# Fitting a nanobody to the J domain of Mas5

The target is the J domain of the mitochondrial protein import protein Mas5 from Encephalitozoon cuniculi. The site is mostly helical, with an adjoining loop, and it mixes long, positively charged side chains with small alanines. The chemical problem is to cover the nonpolar patches closely while leaving the charged and polar groups around them with either a partner or access to water.

Target sequence: GYYKVLELSPGASVAEVRKAYAKQQAKYHLDSPYMKNKLKNAASDEEREKIKKECGEMSARLNSAKSVLFDEKKKKEYDSGM

Starting nanobody: QVQLVESGGGLVQPRGSLRLSCAASGFTFSDHNMSWYRQAPGKEREMVSTILFDGEPLNYSDSVKGRFTISRDNAKNTVYLHMNSLKPEDTAVYYCNAFDFTSGPWGQGTQVTVSS

Predicted starting complex, target first:
């Protein structure tokens, strides 16, 4: 779910969501120290491409979480259906 | 419409200090993480440091940890890079950008040259 990708408990506040999103977005940027280290330590070009693909998938999941959880109305609807 | 204007670069001696500034416009500055990048001749542009939208510094590259400090002033739409203990390998053009806009646009950058 959206809270899991943000590493938050379900029902966290919009302020907590914004902060967690900012941290996760920065972590899963290809230029970030975290991603640079993973790419540097990859054993092959095949593994590097897999890491880049997973980074893009995480970024897409983060964007999806933002689109719902930054909006108070959409967040309330999402939280009520949990 | 997004504009980023870097300033504060110059020629400096080793172990010297500089303060870089980046004035941002054309977007809601306080909603965005900001990063400093640098590009030395013949090298890829690399991320130097990131600061979160609310002013909390998030990270520094290993090559600058303990020497550089990122900060921001959301009232002035400005991000800063305080550089201390400068080394010749810090010679580069420095750029700022909002984290969401790294595919463009970029500013012209500000040149930092540390003499050997």
């Amino acid at each position: 779910g959206y809270y899991k990708v943000l590493e938050l408990s379900p029902g966290a506040s919009v302020a907590e969501v914004r902060k967690a999103y900012a941290k996760q977005q920065a972590k899963y940027h290809l230029d970030s120290p975290y991603m640079k280290n993973k790419l540097k330590n990859a054993a092959s070009d095949e593994e590097r491409e897999k890491i880049k693909k997973e980074c893009g998938e995480m970024s897409a999941r983060l964007n999806s979480a933002k689109s719902v959880l930054f909006d108070e109305k959409k967040k309330k609807e999402y939280d009520s259906g949990m | 419409q997004v504009q980023l204007v870097e300033s504060g670069g110059g020629l400096v001696q080793p172990r010297g200090s500089l303060r870089l500034s980046c004035a941002a416009s054309g977007f809601t500055f306080s909603d965005h993480n900001m990063s400093w990048y640098r590009q030395a001749p013949g090298k890829e542009r690399e991320m130097v440091s990131t600061i979160l939208f609310d002013g909390e510094p998030l990270n520094y590259s290993d090559s600058v940890k303990g020497r550089f400090t990122i900060s921001r002033d959301n009232a002035k739409n400005t991000v800063y890079l305080h550089m201390n203990s400068l080394k010749p390998e810090d010679t580069a053009v420095y750029y700022c950008n909002a984290f969401d806009f790294t595919s463009g646009p970029w500013g012209q950058g500000t040149q930092v040259t540390v003499s050997s």

Numbering runs sequentially along each chain, without an antibody numbering scheme. All structures and changes in binding described here are computed, and none is measured. Each mutant is made from and compared with the template, meaning the best design so far. Mutations are always in the nanobody. Both chains have a D31, so watch which one is meant.

## D31A

The nanobody's D31, in CDR1, forms a salt bridge with target R18. Replacing it with alanine is predicted to destabilize the complex severely. The mutant has no reliable docked model, so its contacts are unknown, but alanine cannot pair with arginine, and the lost charge is the likely cause.

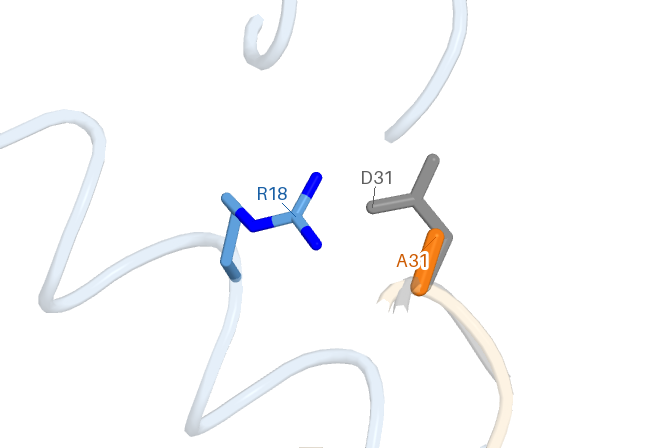
D31A placed on the template's pose near target R18, with the old side chain in gray, the new one in orange and the target in blue. The close-ups each come from a single predicted structure, whose polar contacts are dashed; the text follows the consensus of the predictions, so the two can differ.

## L52V

L52 in CDR2 lies against target K19, A22 and K23. The calculation strongly disfavors valine here and finds no convincing binding arrangement. Valine is still hydrophobic, but it is shorter and branches next to the backbone, so it probably cannot reach across the same patch.

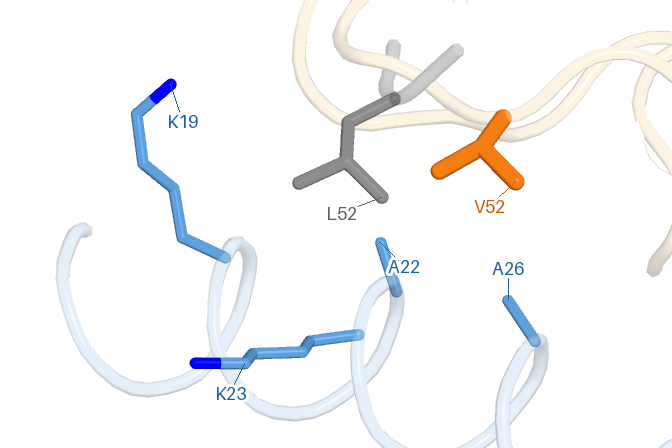
L52V with target K19, A22, K23 and A26.

## N33K

N33 in CDR1 hydrogen bonds to the backbone of target A22. With lysine, the mutant is predicted to bind much worse, and its placement is uncertain. A long, positive side chain is plausibly a poor substitute for a compact amide so close to a lysine-rich helix.

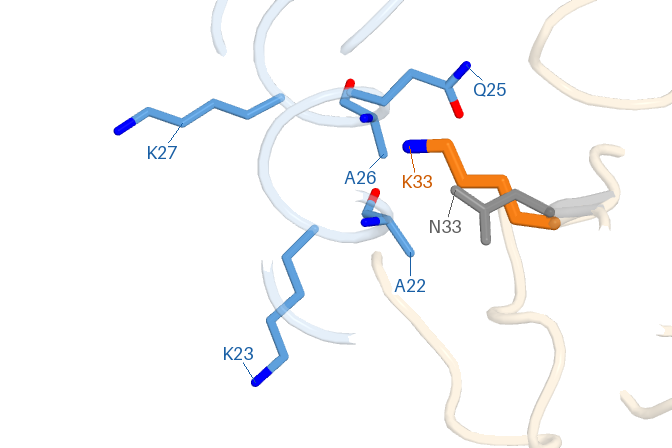
N33K overlaid on the template's pose, beside target A22, K23, Q25, A26 and K27.

## L52T

This mutation puts threonine in place of the leucine that covers target K19, A22 and K23. The modelled interface deteriorates sharply, leaving no trustworthy geometry. Threonine has roughly valine's shape plus a hydroxyl, so it likely gives up both reach and nonpolar surface.

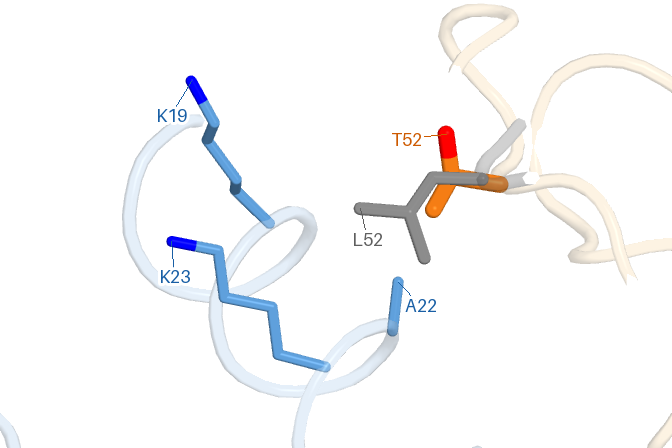
L52T with target K19, A22 and K23.

## E56Q

E56 in CDR2 makes a salt bridge with target K19. Glutamine is heavily disfavored by the calculation, which cannot settle on a bound orientation. Since the side chain keeps nearly the same size and shape, the result suggests that this template depends on the negative charge.

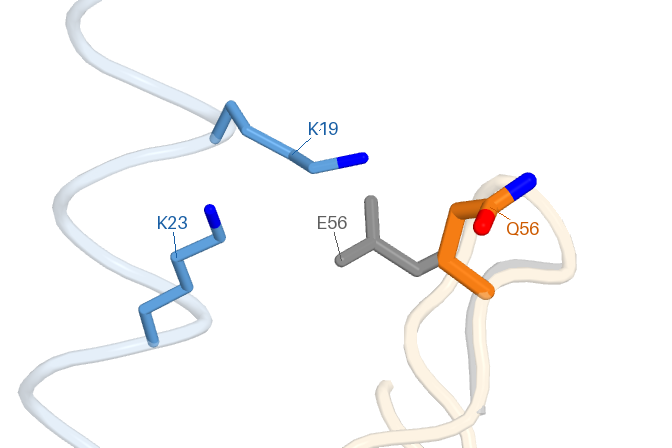
E56Q placed on the template's pose, near target K19 and K23.

## N33H

Here histidine replaces the asparagine that bonds to the backbone of target A22. The predicted loss of binding is large, and no dependable model of the complex emerges. Histidine can donate a hydrogen bond, but its ring is bulkier and may not hold the donor in the same place.

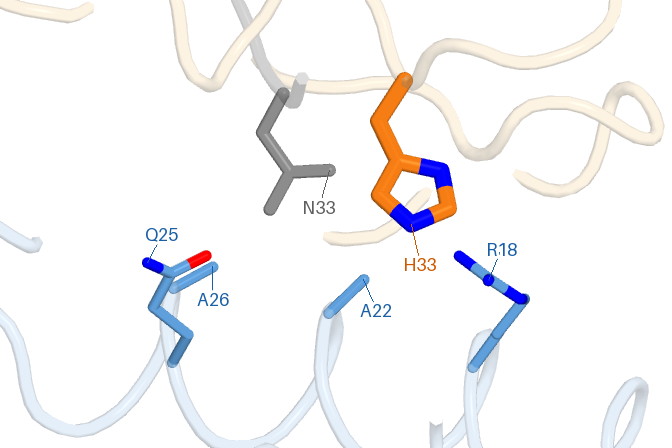
N33H with target R18, A22, Q25 and A26.

## N33D

Aspartate keeps the shape of N33, the partner of the target's A22 backbone, and adds a negative charge. It is predicted to destabilize the complex greatly, again without a well-defined pose. If asparagine donates to the backbone carbonyl, a carboxylate cannot stand in for it. Taken together, the lysine, histidine and aspartate mutants suggest a need for a small, neutral donor.

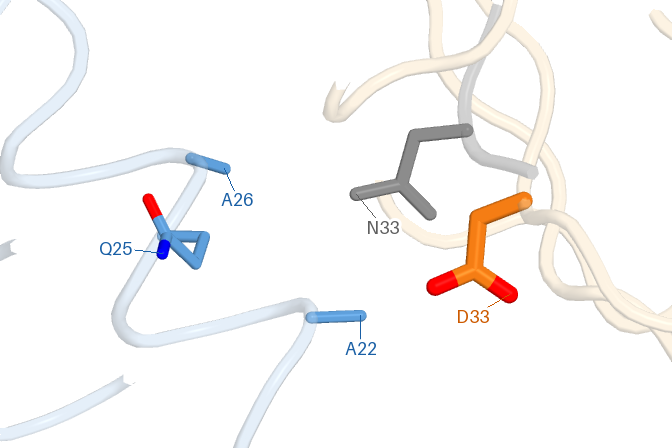
N33D with target A22, Q25 and A26.

## L58T

L58 in CDR2 rests on target A26. With threonine the modelled interface improves, and L58T enters the template.

T58 itself only grazes A26, and the gains appear elsewhere. Nanobody N59 now hydrogen bonds to the backbone of A26 and contacts target S32, while framework Y37 hydrogen bonds to the target's D31. Meanwhile, nanobody L52, F53 and D54 stop packing against target K19. The smaller residue may let the nanobody settle toward the target's loop, trading that packing for polar contacts.

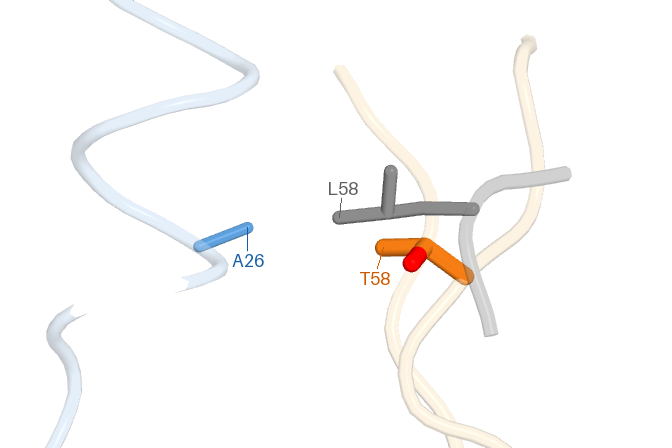
L58T next to target A26.

## F53D

F53 in CDR2 now lies against target R18 and A22. The aspartate mutant is predicted to bind worse. D53 keeps only marginal contact with A22 and makes no salt bridge with R18, despite their opposite charges. This position appears to need nonpolar bulk, which can cover an alanine and the hydrocarbon part of an arginine.

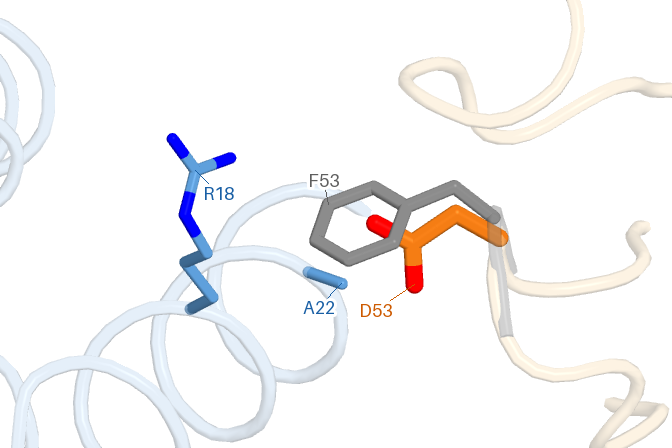
F53D with target R18 and A22.

## T50D

T50 in CDR2 makes only glancing contact with target A26. The calculation disfavors aspartate here. D50 is just as marginal, but the surrounding contacts shift. Nanobody F53 and D54 regain packing on target K19, while N59 loses its bond to the A26 backbone. Nanobody M47 also loses contact with target H29, and E56 loses a salt bridge it has in this template with target K23. An unpaired charge near the interface may be unsettling the fit.

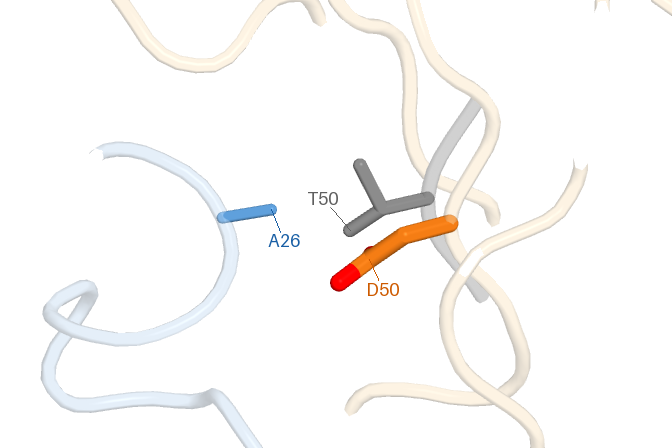
T50D next to target A26.

## N59I

N59 in CDR2 hydrogen bonds to the backbone of target A26 and sits against target S32 and P33. On changing it to isoleucine, the modelled interface deteriorates badly, and the bound arrangement becomes unreliable. An isoleucine side chain cannot hydrogen bond, and its branched shape may also fit poorly against the loop.

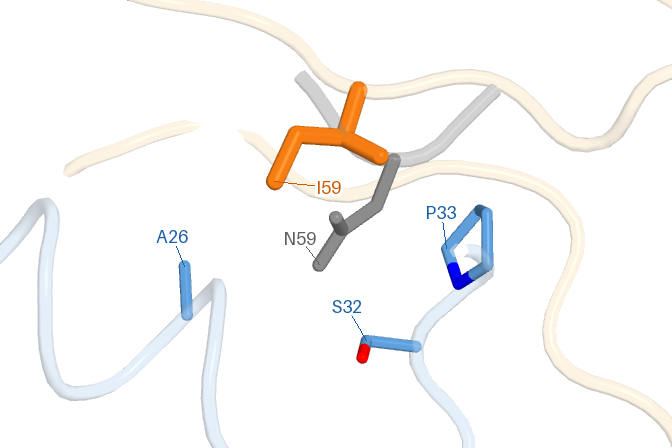
N59I overlaid on the template's pose, with target A26, S32 and P33.

## F99L

F99 in CDR3 contacts target Q25, A26 and H29. Leucine is predicted to stabilize the complex, so F99L joins L58T in the template.

L99 keeps those contacts and adds a hydrogen bond from its backbone to H29. Nanobody T102 also packs against H29 and hydrogen bonds to it, while the M47 contact with H29 and the E56 salt bridge with target K23 disappear. Removing the ring probably lets CDR3 close around the histidine without sacrificing hydrophobic coverage.

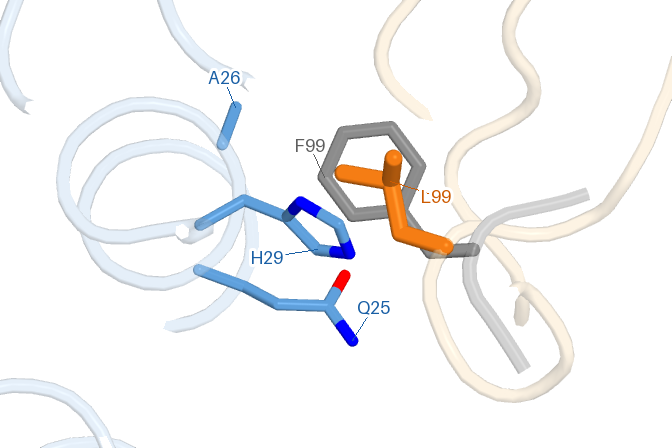
F99L with target Q25, A26 and H29.

## L52V alongside T58 and L99

In the current template, L52 covers target A22 and K23. Valine is predicted to bind worse, though the penalty is smaller than in the starting design. This time the contacts can be read: V52 holds on to A22 but loses K23, supporting the idea that it is too short.

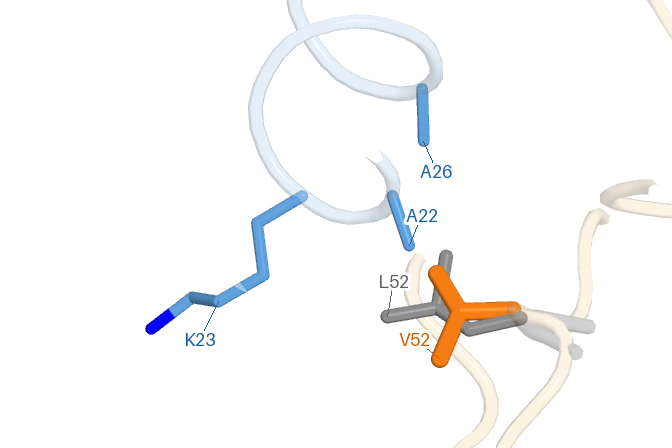
L52V with target A22, K23 and A26.

## L52S

Serine replaces the same leucine over target A22 and K23 with a small, polar side chain. It is strongly disfavored by the calculation. S52 hardly reaches A22 and no longer packs on K23. Nanobody M47 regains contact with target H29, but that apparently cannot make up for the uncovered patch.

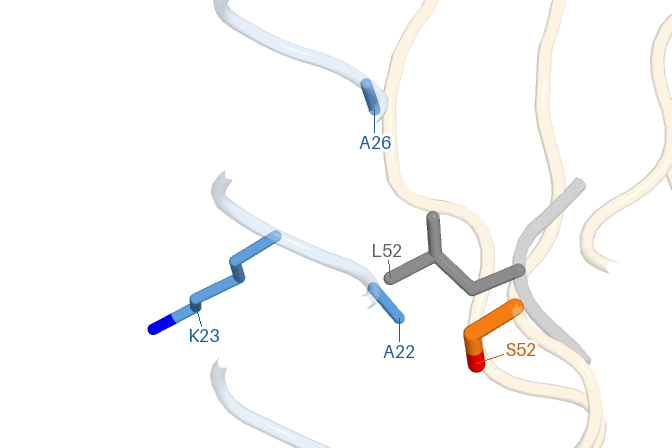
L52S with target A22, K23 and A26.

## L52Y

Tyrosine offers a larger, aromatic side chain where L52 meets target A22 and K23. The prediction is a large destabilization of the complex. Y52 still contacts both residues, but nanobody N59 loses its hydrogen bond to the backbone of target A26. The ring may prop the surfaces apart or shift their alignment, so touching the same partners need not mean fitting as well.

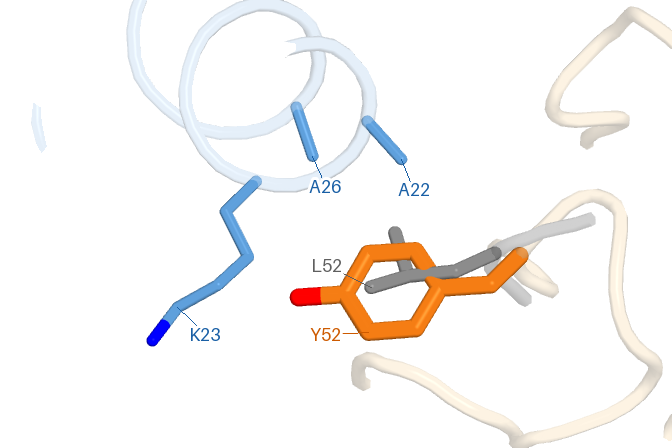
L52Y with target A22, K23 and A26.

## L52G

Glycine removes the side chain that spans target A22 and K23 altogether. This mutant is predicted to bind far worse. As with serine, only a slight touch on A22 remains, and nanobody M47 returns to target H29. Lost packing is the likely cost, perhaps compounded by a more flexible backbone.

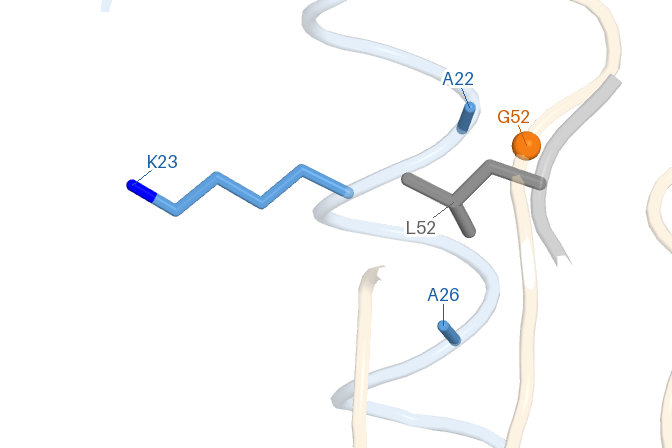
L52G with target A22, K23 and A26.

## F53L

Leucine replaces the phenylalanine that rests on target R18 and A22. The calculation favors the change, and F53L is carried forward.

L53 retains both partners and also reaches target F70. The nanobody's D31 gains contact with F70 too, and its D100 gains a hydrogen bond to target Y21. Unlike aspartate, leucine preserves the nonpolar surface, and it probably fits this space more snugly than a flat ring.

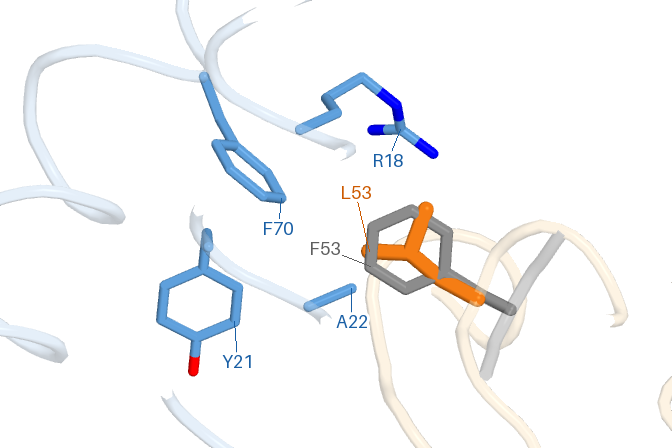
F53L with target R18, Y21, A22 and F70.

## S30D

S30 in CDR1 hydrogen bonds to target R18 through its own backbone. With aspartate, predicted binding is essentially unchanged, and the template keeps serine. D30 makes the same backbone bond and adds no salt bridge, which suggests that the side chain contributes little here.

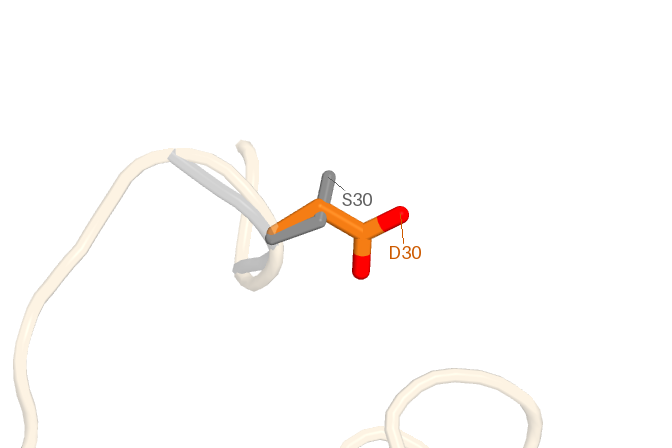
S30D, with no target residue close enough to be drawn.

## The resulting design

The best design combines L58T, F99L and F53L. It is predicted to bind far better than the starting nanobody, and its interface is modelled with confidence.

Final sequence: QVQLVESGGGLVQPRGSLRLSCAASGFTFSDHNMSWYRQAPGKEREMVSTILLDGEPTNYSDSVKGRFTISRDNAKNTVYLHMNSLKPEDTAVYYCNALDFTSGPWGQGTQVTVSS

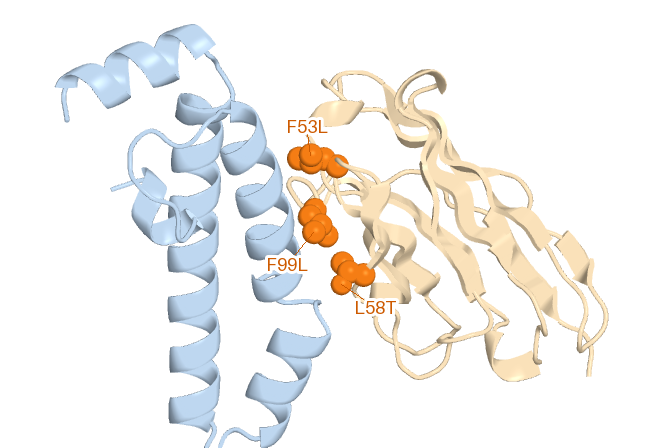
The whole final complex, with the target in pale blue, the nanobody in pale orange and the side chains that differ from the start as orange spheres.

## What this target wants from a binder

The predictions favor medium-sized aliphatic side chains along the target's helix. Nanobody L52 covers target A22 and K23, L53 lies against R18, A22 and F70, and L99 meets Q25, A26 and H29. Leucine does better than an aromatic residue at each of these positions, and at 52 it also beats every smaller replacement tried. At 58, threonine is preferred to leucine, apparently because it lets neighboring residues engage.

The calculations also favor asparagines at nanobody positions 33 and 59, bonded to the backbones of target A22 and A26, and an aspartate at 31, paired with target R18. E56 matters in the starting design, but it has no salt bridge in the final model and is not retested there. The remaining contacts include nanobody D100 with target Y21, Q25 and K66, T102 with H29, and framework Y37 and M47 with the loop around the target's D31, although no mutant tests these directly.

On this evidence, avoid shrinking or enlarging L52, replacing either asparagine, or removing the charge at nanobody position 31. Do not add acidic residues just because the site is basic: aspartate is disfavored at 33, 50 and 53 and makes no appreciable difference at 30. The predictions reward a negative charge where it meets a specific partner.